Client: What is the target, and where is the site?

Consultant: It is a phage protein from an unclassified Caudoviricetes virus, possibly a single domain. The site spans strands and adjoining loops near its N-terminus.

Client: Here is the target: MELKTEIIHTDDICMIVRSGDINTYLVMDQYQNELGTVKFQNGSPVNGVTGMTLEAMIATCIYRLDALNQGQFKCDHNDIALDGLKSALYALNNRAQDRKERGVYDTENA

And the starting antibody Fv, numbered sequentially along each chain: VH: QVQLLESGAELARPGASVKLSCKASGYTFTDGEYQWVRQRPGQGLEWIGAIEPKNGKTRYSQKFKGKATLTADTSSSTASMQLSSLASEDSAVYYCARVRRLEYYWGQGTSVTVSS VL: DIQMTQSPSSLSASLGGKVTITCKANQDISNRIAWYQHKPGKGPRLLIYYADLLVSGISSRFSGSGSGRDYSFSISNLEPEDAATYYCLQFSKNPYTFGGGTKLEIK

The two are predicted to dock like this:
């Protein structure tokens, strides 16, 4: 069953609209023009890849923020944000490794 | 409170041009997008186009390219639509709307009658 | 252009009742559909966008649903003020396009 539409984020530039399920997110401007779409992998990749991983999204944010932090926009807030993003990625990678060691990786088992 | 003040009814002859205006009050004019729609007698609503006042960017329905020209004047806080080469088919009620985030504010409509 | 086929074209219903109006797009519009109420002498009034997201300040008697190409709009517990023409609008691709409209009469 599809979930009801939800506005999950709004700022001065864009809105994020979750449509249908927890895997697809519309990136809209303030006038309802589409800026893009974010799709996360739905289910096991055994039946095909349909989107990106949380790990890939976090890695993208790390790269972009690190690039901004190499020049005129360097600041302590960026350093703190980078540390948080890297810690999140580390935790998710450890979760994946734990599942591999238990033999449940790429299964429906927790 | 946002209010849209639309120009008054227009009576024109075929081949003439008219300019309809839409002025928002209660908010910063450049903080929005203005959309235009019409309804011909006995017909449904038709989307014409939109303009972003901040940068002048426009979008048009293909049907109205060459017929409608959308402009925005920040000094008078007015969005305008010029209808050119008027024909009887252009007789309609024309609406403007201001769109910002999840907020839509529509005007009451401006009647245009084209008769020979 | 995306074609929106709206049904029925007219409808008559009793106070306190419920009505349902449908719109079918000729291609997938991924929930980028809005529902408008339009009364003579007044501007259109946005009720629902993104298929099922109720506009702030609009009565919960109005609801929407659907996905892909097939969408529905319903009004429950009908009131005299609900007499109007209702339109769907797709905003998935330019140009935006309206359905043909449904005139609702309250008897």

Consultant: All structures and binding effects here are computed, not measured. Each step is compared with the baseline, the best design so far.

Client: What about light-chain Y to M at position 96, in CDR-L3? The tyrosine hydrogen-bonds to target N33.

Consultant: That gives a predicted loss, with no reliable pose. A flexible methionine may be a poor substitute for a broad aromatic ring.

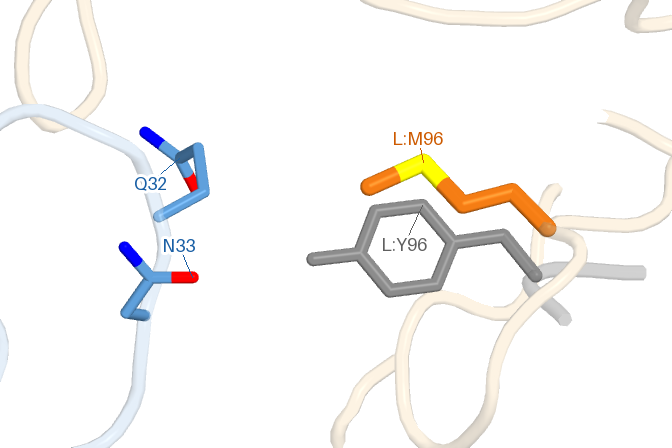
Light-chain Y to M at position 96 near target Q32 and N33, with the old side chain gray, the new orange and the target blue. The close-ups each come from a single predicted structure, whose polar contacts are dashed; only those that persist from model to model count as bonds in the text.

Client: And heavy-chain Y to M at position 104 with light-chain D to K at position 52? The tyrosine grazes target Q32; the aspartate hydrogen-bonds to target T5, including its backbone.

Consultant: The pair brings a predicted loss and an uncertain pose. Lysine cannot accept hydrogen bonds as aspartate does, though either change could be responsible.

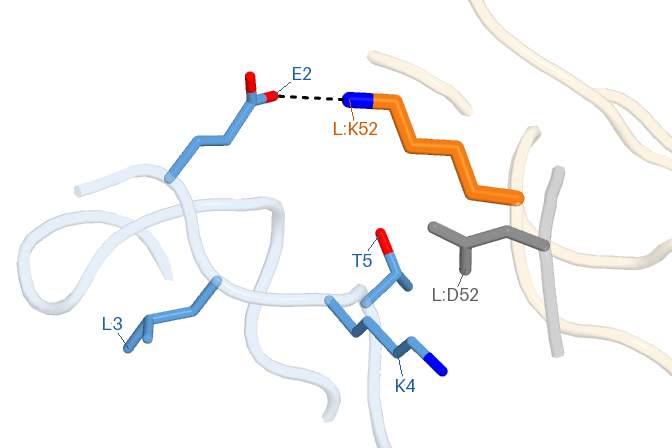
Light-chain D to K at position 52 near target E2, L3, K4 and T5.

Client: Take heavy-chain R to T at position 101 with light-chain Y to N at position 96. Besides that tyrosine's bond to target N33, the arginine salt-bridges target D12, packs against T10 and Q30, and hydrogen-bonds to D11, Q30 and Q32.

Consultant: A loss is predicted, without a dependable pose. Threonine lacks arginine's reach and charge, and asparagine has no ring, so both may contribute.

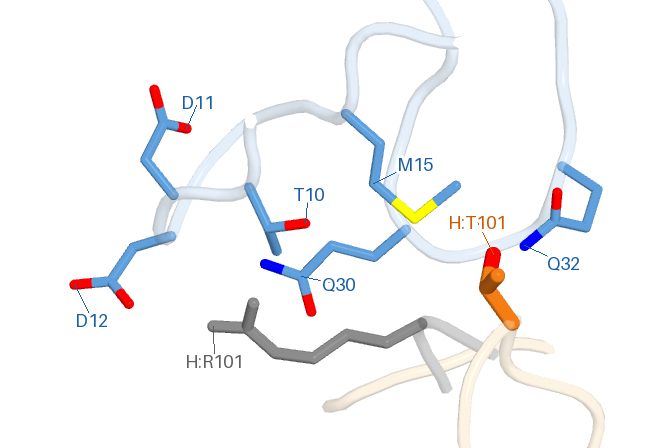
Heavy-chain R to T at position 101, overlaid on the earlier pose, near target D11, D12 and Q30.

Client: What of heavy-chain L to G at position 102 with light-chain N to G at position 31? The leucine rests on target I7 and M15; the asparagine brushes target T5 and S19.

Consultant: This is a predicted loss, and the pose is unresolved. Uncovering that hydrophobic patch could explain it, as could two glycines loosening the loops.

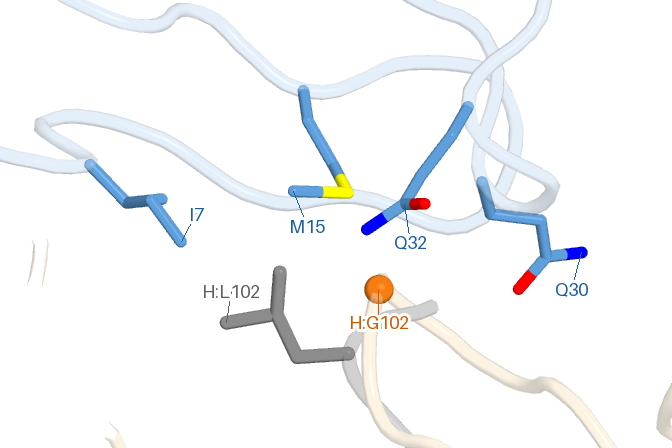
Heavy-chain L to G at position 102 near target I7 and M15.

Client: Light-chain R to Y at position 32? The arginine lies against target L26 and salt-bridges E34.

Consultant: It yields a predicted loss and no trustworthy pose. The positive charge facing that glutamate probably matters.

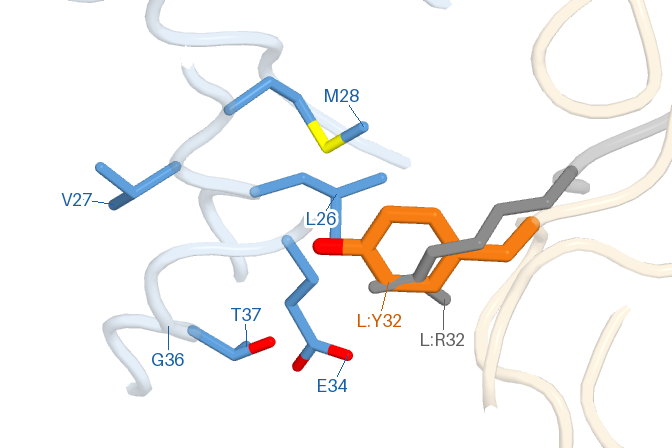
Light-chain R to Y at position 32 near target L26, M28 and E34.

Client: Light-chain S to I at position 30, in CDR-L1? The serine has no consistent contact.

Consultant: A predicted gain makes this the new baseline. Isoleucine packs against target L26, plausibly covering hydrophobic surface that serine leaves open. Heavy-chain E33 also gains a hydrogen bond to target N33, and light-chain F91 meets target M28.

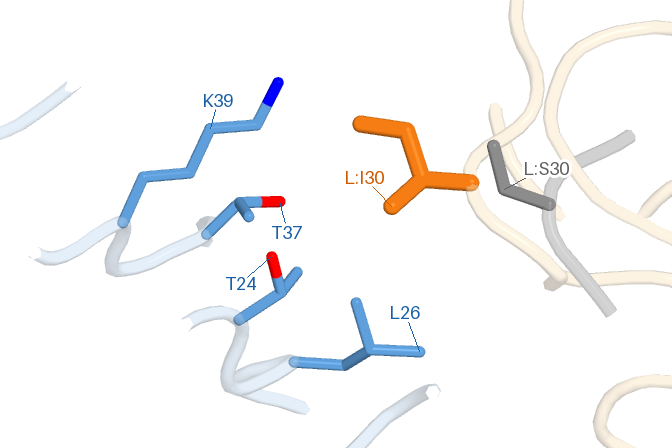
Light-chain S to I at position 30 near target T24, L26 and T37.

Client: How about heavy-chain R to T at position 59 with light-chain D to W at position 52? The old residues hydrogen-bond to target N33 and T5, respectively.

Consultant: The predicted loss is large, with no credible pose. Threonine may fall short of target N33, and tryptophan may crowd T5; their effects cannot be separated.

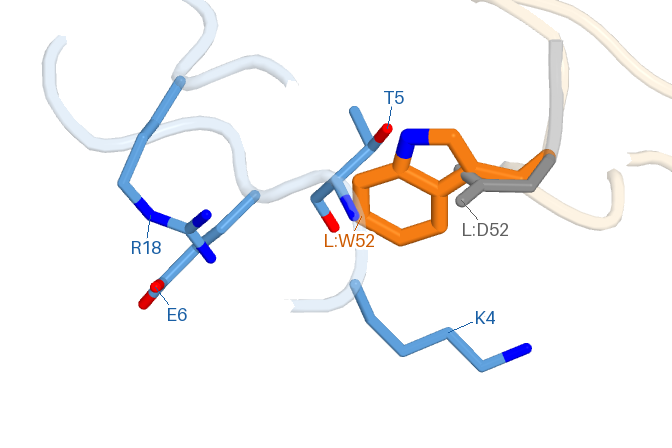
Light-chain D to W at position 52, overlaid on the earlier pose, near target K4 and T5.

Client: Light-chain Y to N at position 49? This framework tyrosine makes no lasting contact.

Consultant: The prediction is essentially unchanged, so the baseline stays. Asparagine hydrogen-bonds to target Q32, but pairing those amides brings no evident benefit here.

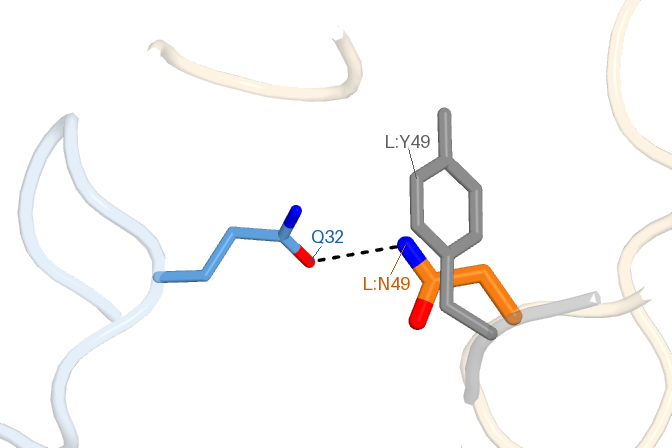
Light-chain Y to N at position 49 near target Q32.

Client: Light-chain S to L at position 92, where serine just reaches target E34?

Consultant: Here there is a predicted loss. Leucine packs against target E34, but light-chain R32 stops doing so, and light-chain I30 leaves target L26. The added bulk seems to displace useful neighbours.

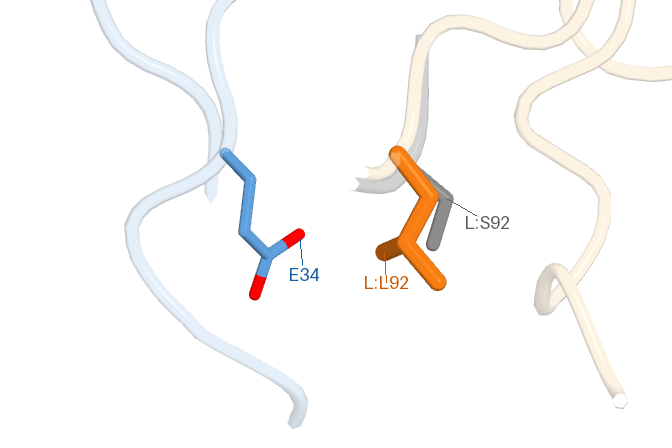
Light-chain S to L at position 92 near target E34.

Client: Consider heavy-chain G to A at position 32 and R to K at position 101. The glycine skims target Y31; the arginine contacts target T10, D12, Q30 and Q32.

Consultant: They are predicted to be about neutral and are not kept. Alanine still only skims target Y31. Lysine preserves the packing, the backbone hydrogen bonds and the salt bridge to target D12, suggesting that a long, positive side chain suffices.

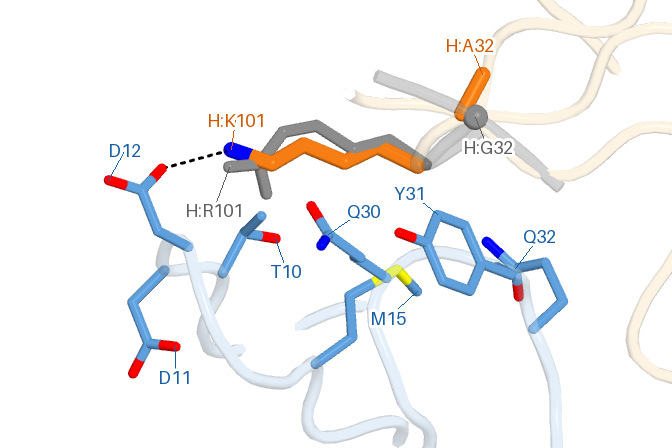
Heavy-chain R to K at position 101 and G to A at position 32 near target D12, Q30 and Y31.

Client: And heavy-chain G to N at position 32 with light-chain F to Y at position 91? That glycine skims target Y31, and the phenylalanine sits against target M28.

Consultant: A large predicted loss follows, and no pose is reliable. Asparagine may be too big, or tyrosine's hydroxyl may be unwelcome beside the methionine.

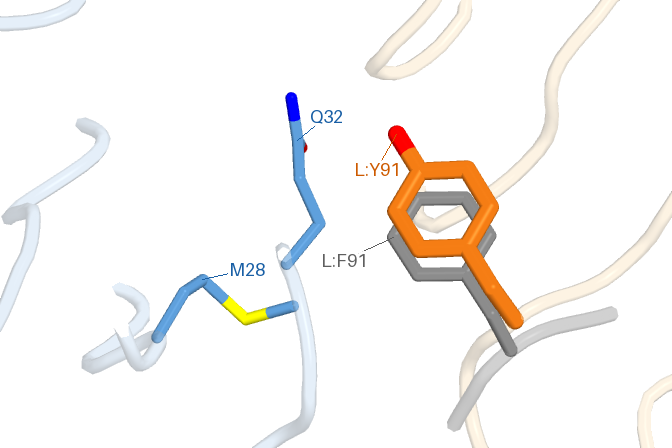
Light-chain F to Y at position 91 near target M28 and Q32.

Client: Light-chain Y to W at position 96, replacing the hydrogen-bond partner of target N33?

Consultant: Little difference is predicted, and the baseline stands. Tryptophan packs against target Q32 and N33, while heavy-chain R101 reaches target M15 and heavy-chain Y104 loses its packing on target Q32. Given the methionine and asparagine results, aromatic bulk appears more important than the hydrogen bond.

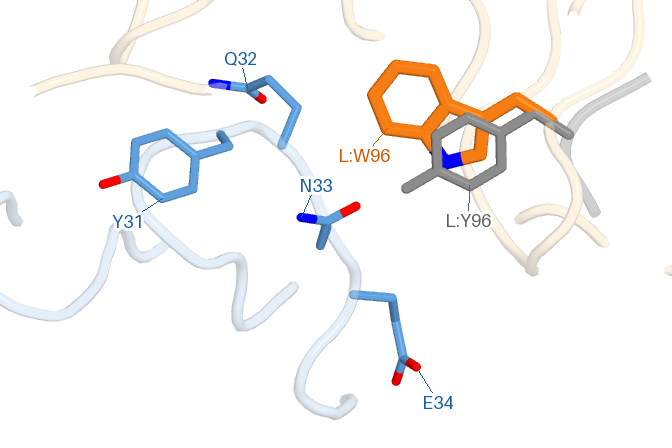
Light-chain Y to W at position 96 near target Q32 and N33.

Client: Light-chain I to Q at position 30, where isoleucine meets target L26?

Consultant: That comes out as a predicted loss. Glutamine still touches target L26, but light-chain Y50 loses its packing on target L26 and M28, as does heavy-chain Y104 on target Q32. This spot apparently prefers a nonpolar side chain.

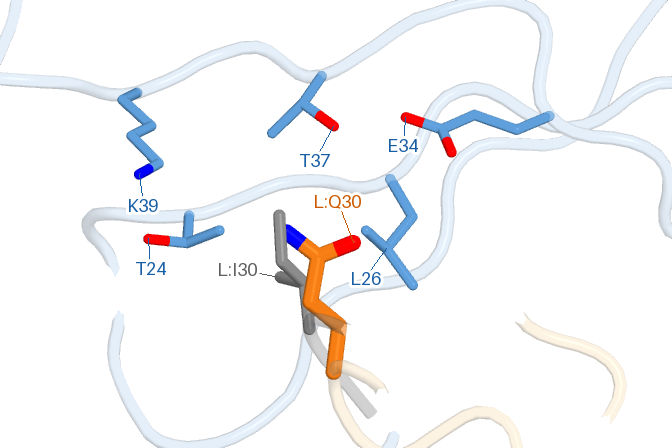
Light-chain I to Q at position 30 near target L26 and T37.

Client: What about heavy-chain D to S at position 31 and L to G at position 102? The aspartate grazes target Q30; the leucine covers target I7 and M15.

Consultant: Together they give a predicted loss. Both new residues make only glancing contacts. Light-chain Y49 now packs on target Q32, but heavy-chain R101 and light-chain Y50 lose their hydrogen bonds to it. The missing leucine is again a suspect, though not isolated.

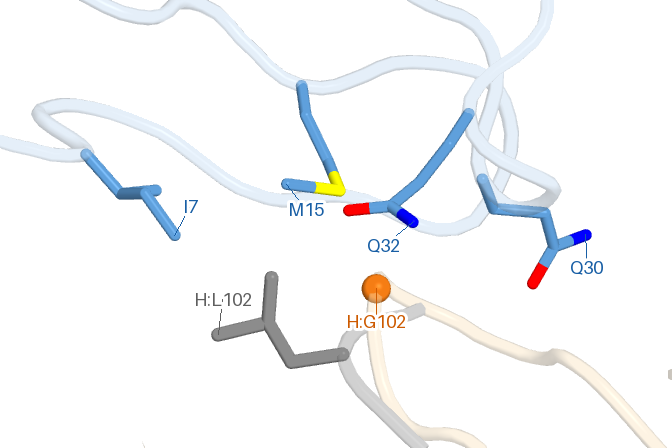
Heavy-chain L to G at position 102 near target I7, M15 and Q32.

Client: Take heavy-chain R to Y at position 100 with light-chain N to Y at position 31. The arginine brushes target Q30 and Y31; the asparagine hydrogen-bonds to target S19.

Consultant: The pair becomes the baseline with a predicted gain. Heavy-chain Y100 packs against target Q30, and light-chain Y31 spreads over target S19, G20, T24 and L26. Light-chain I30 leaves target L26, while the backbone of heavy-chain D31 hydrogen-bonds to target Y31. Broader ring packing probably helps, but neither change earns the credit alone.

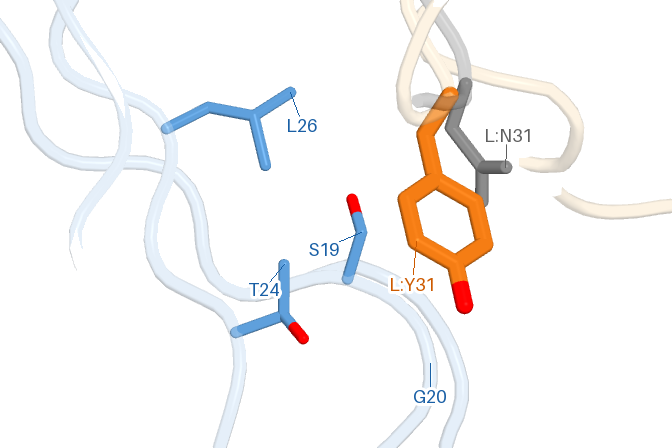
Light-chain N to Y at position 31 near target S19, G20, T24 and L26.

Client: And light-chain Y to N at position 49 with Y to W at position 96? The former has no stable contact; the latter hydrogen-bonds to target N33.

Consultant: This is a predicted gain, and both are kept. Asparagine hydrogen-bonds to target Q32 and tryptophan packs against it, while light-chain Y50 loses its bond there. Heavy-chain R101 trades its bonds to target D12 and Q32 for new ones to D11 and Q30. Each change was neutral on the earlier baseline, so the benefit may depend on their pairing or on the new tyrosines.

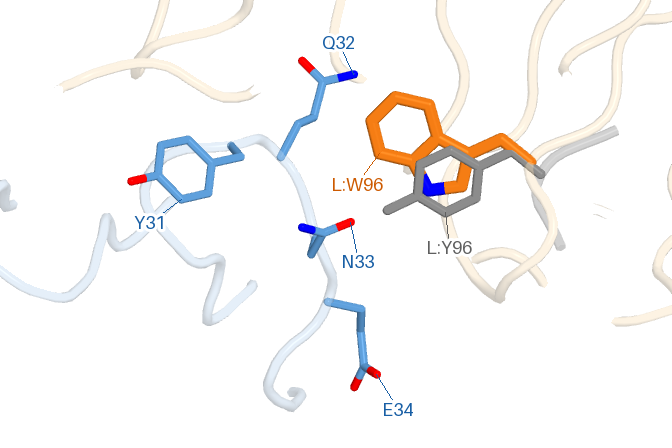
Light-chain Y to W at position 96 near target Q32 and N33.

Client: Which design is best overall?

Consultant: That one, with a large predicted gain over the start and a confidently modelled interface. It carries heavy-chain Y100 and light-chain I30, Y31, N49 and W96.

Its sequence is: VH: QVQLLESGAELARPGASVKLSCKASGYTFTDGEYQWVRQRPGQGLEWIGAIEPKNGKTRYSQKFKGKATLTADTSSSTASMQLSSLASEDSAVYYCARVYRLEYYWGQGTSVTVSS VL: DIQMTQSPSSLSASLGGKVTITCKANQDIIYRIAWYQHKPGKGPRLLINYADLLVSGISSRFSGSGSGRDYSFSISNLEPEDAATYYCLQFSKNPWTFGGGTKLEIK

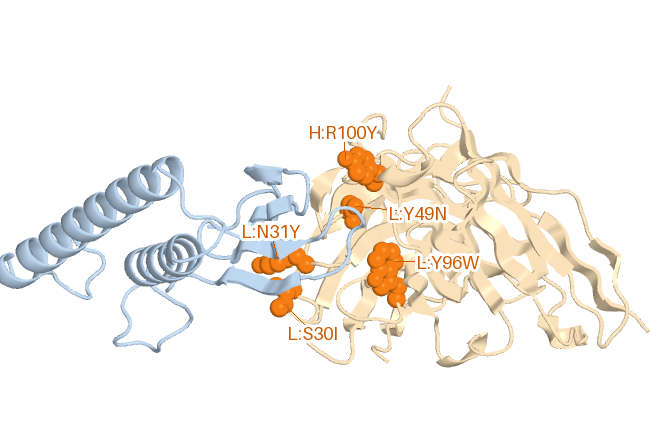
The final complex, with the target pale blue, the binder pale orange and changed side chains as orange spheres.

Client: So what does this target want?

Consultant: The predictions favor covering its hydrophobic strands. Light-chain Y31, Y50 and F91 provide rings over the patch around target L26 and M28, with nonpolar light-chain I30 alongside and heavy-chain L102 on target I7 and M15.

Around the target loop from Q30 to N33, they favor aromatics at heavy-chain 100 and light-chain 96, with light-chain N49 and heavy-chain R59 as hydrogen-bond partners. They also support a long, positive residue at heavy-chain 101, arginine at light-chain 32 near target E34, and aspartate at light-chain 52 for target T5.

They disfavor bulk at light-chain 92, a polar residue at light-chain 30, and losing the ring at light-chain 96 or the charge at light-chain 32. On evidence from paired changes only, they also discourage glycine at heavy-chain 102, anything larger than alanine at heavy-chain 32, and tyrosine at light-chain 91.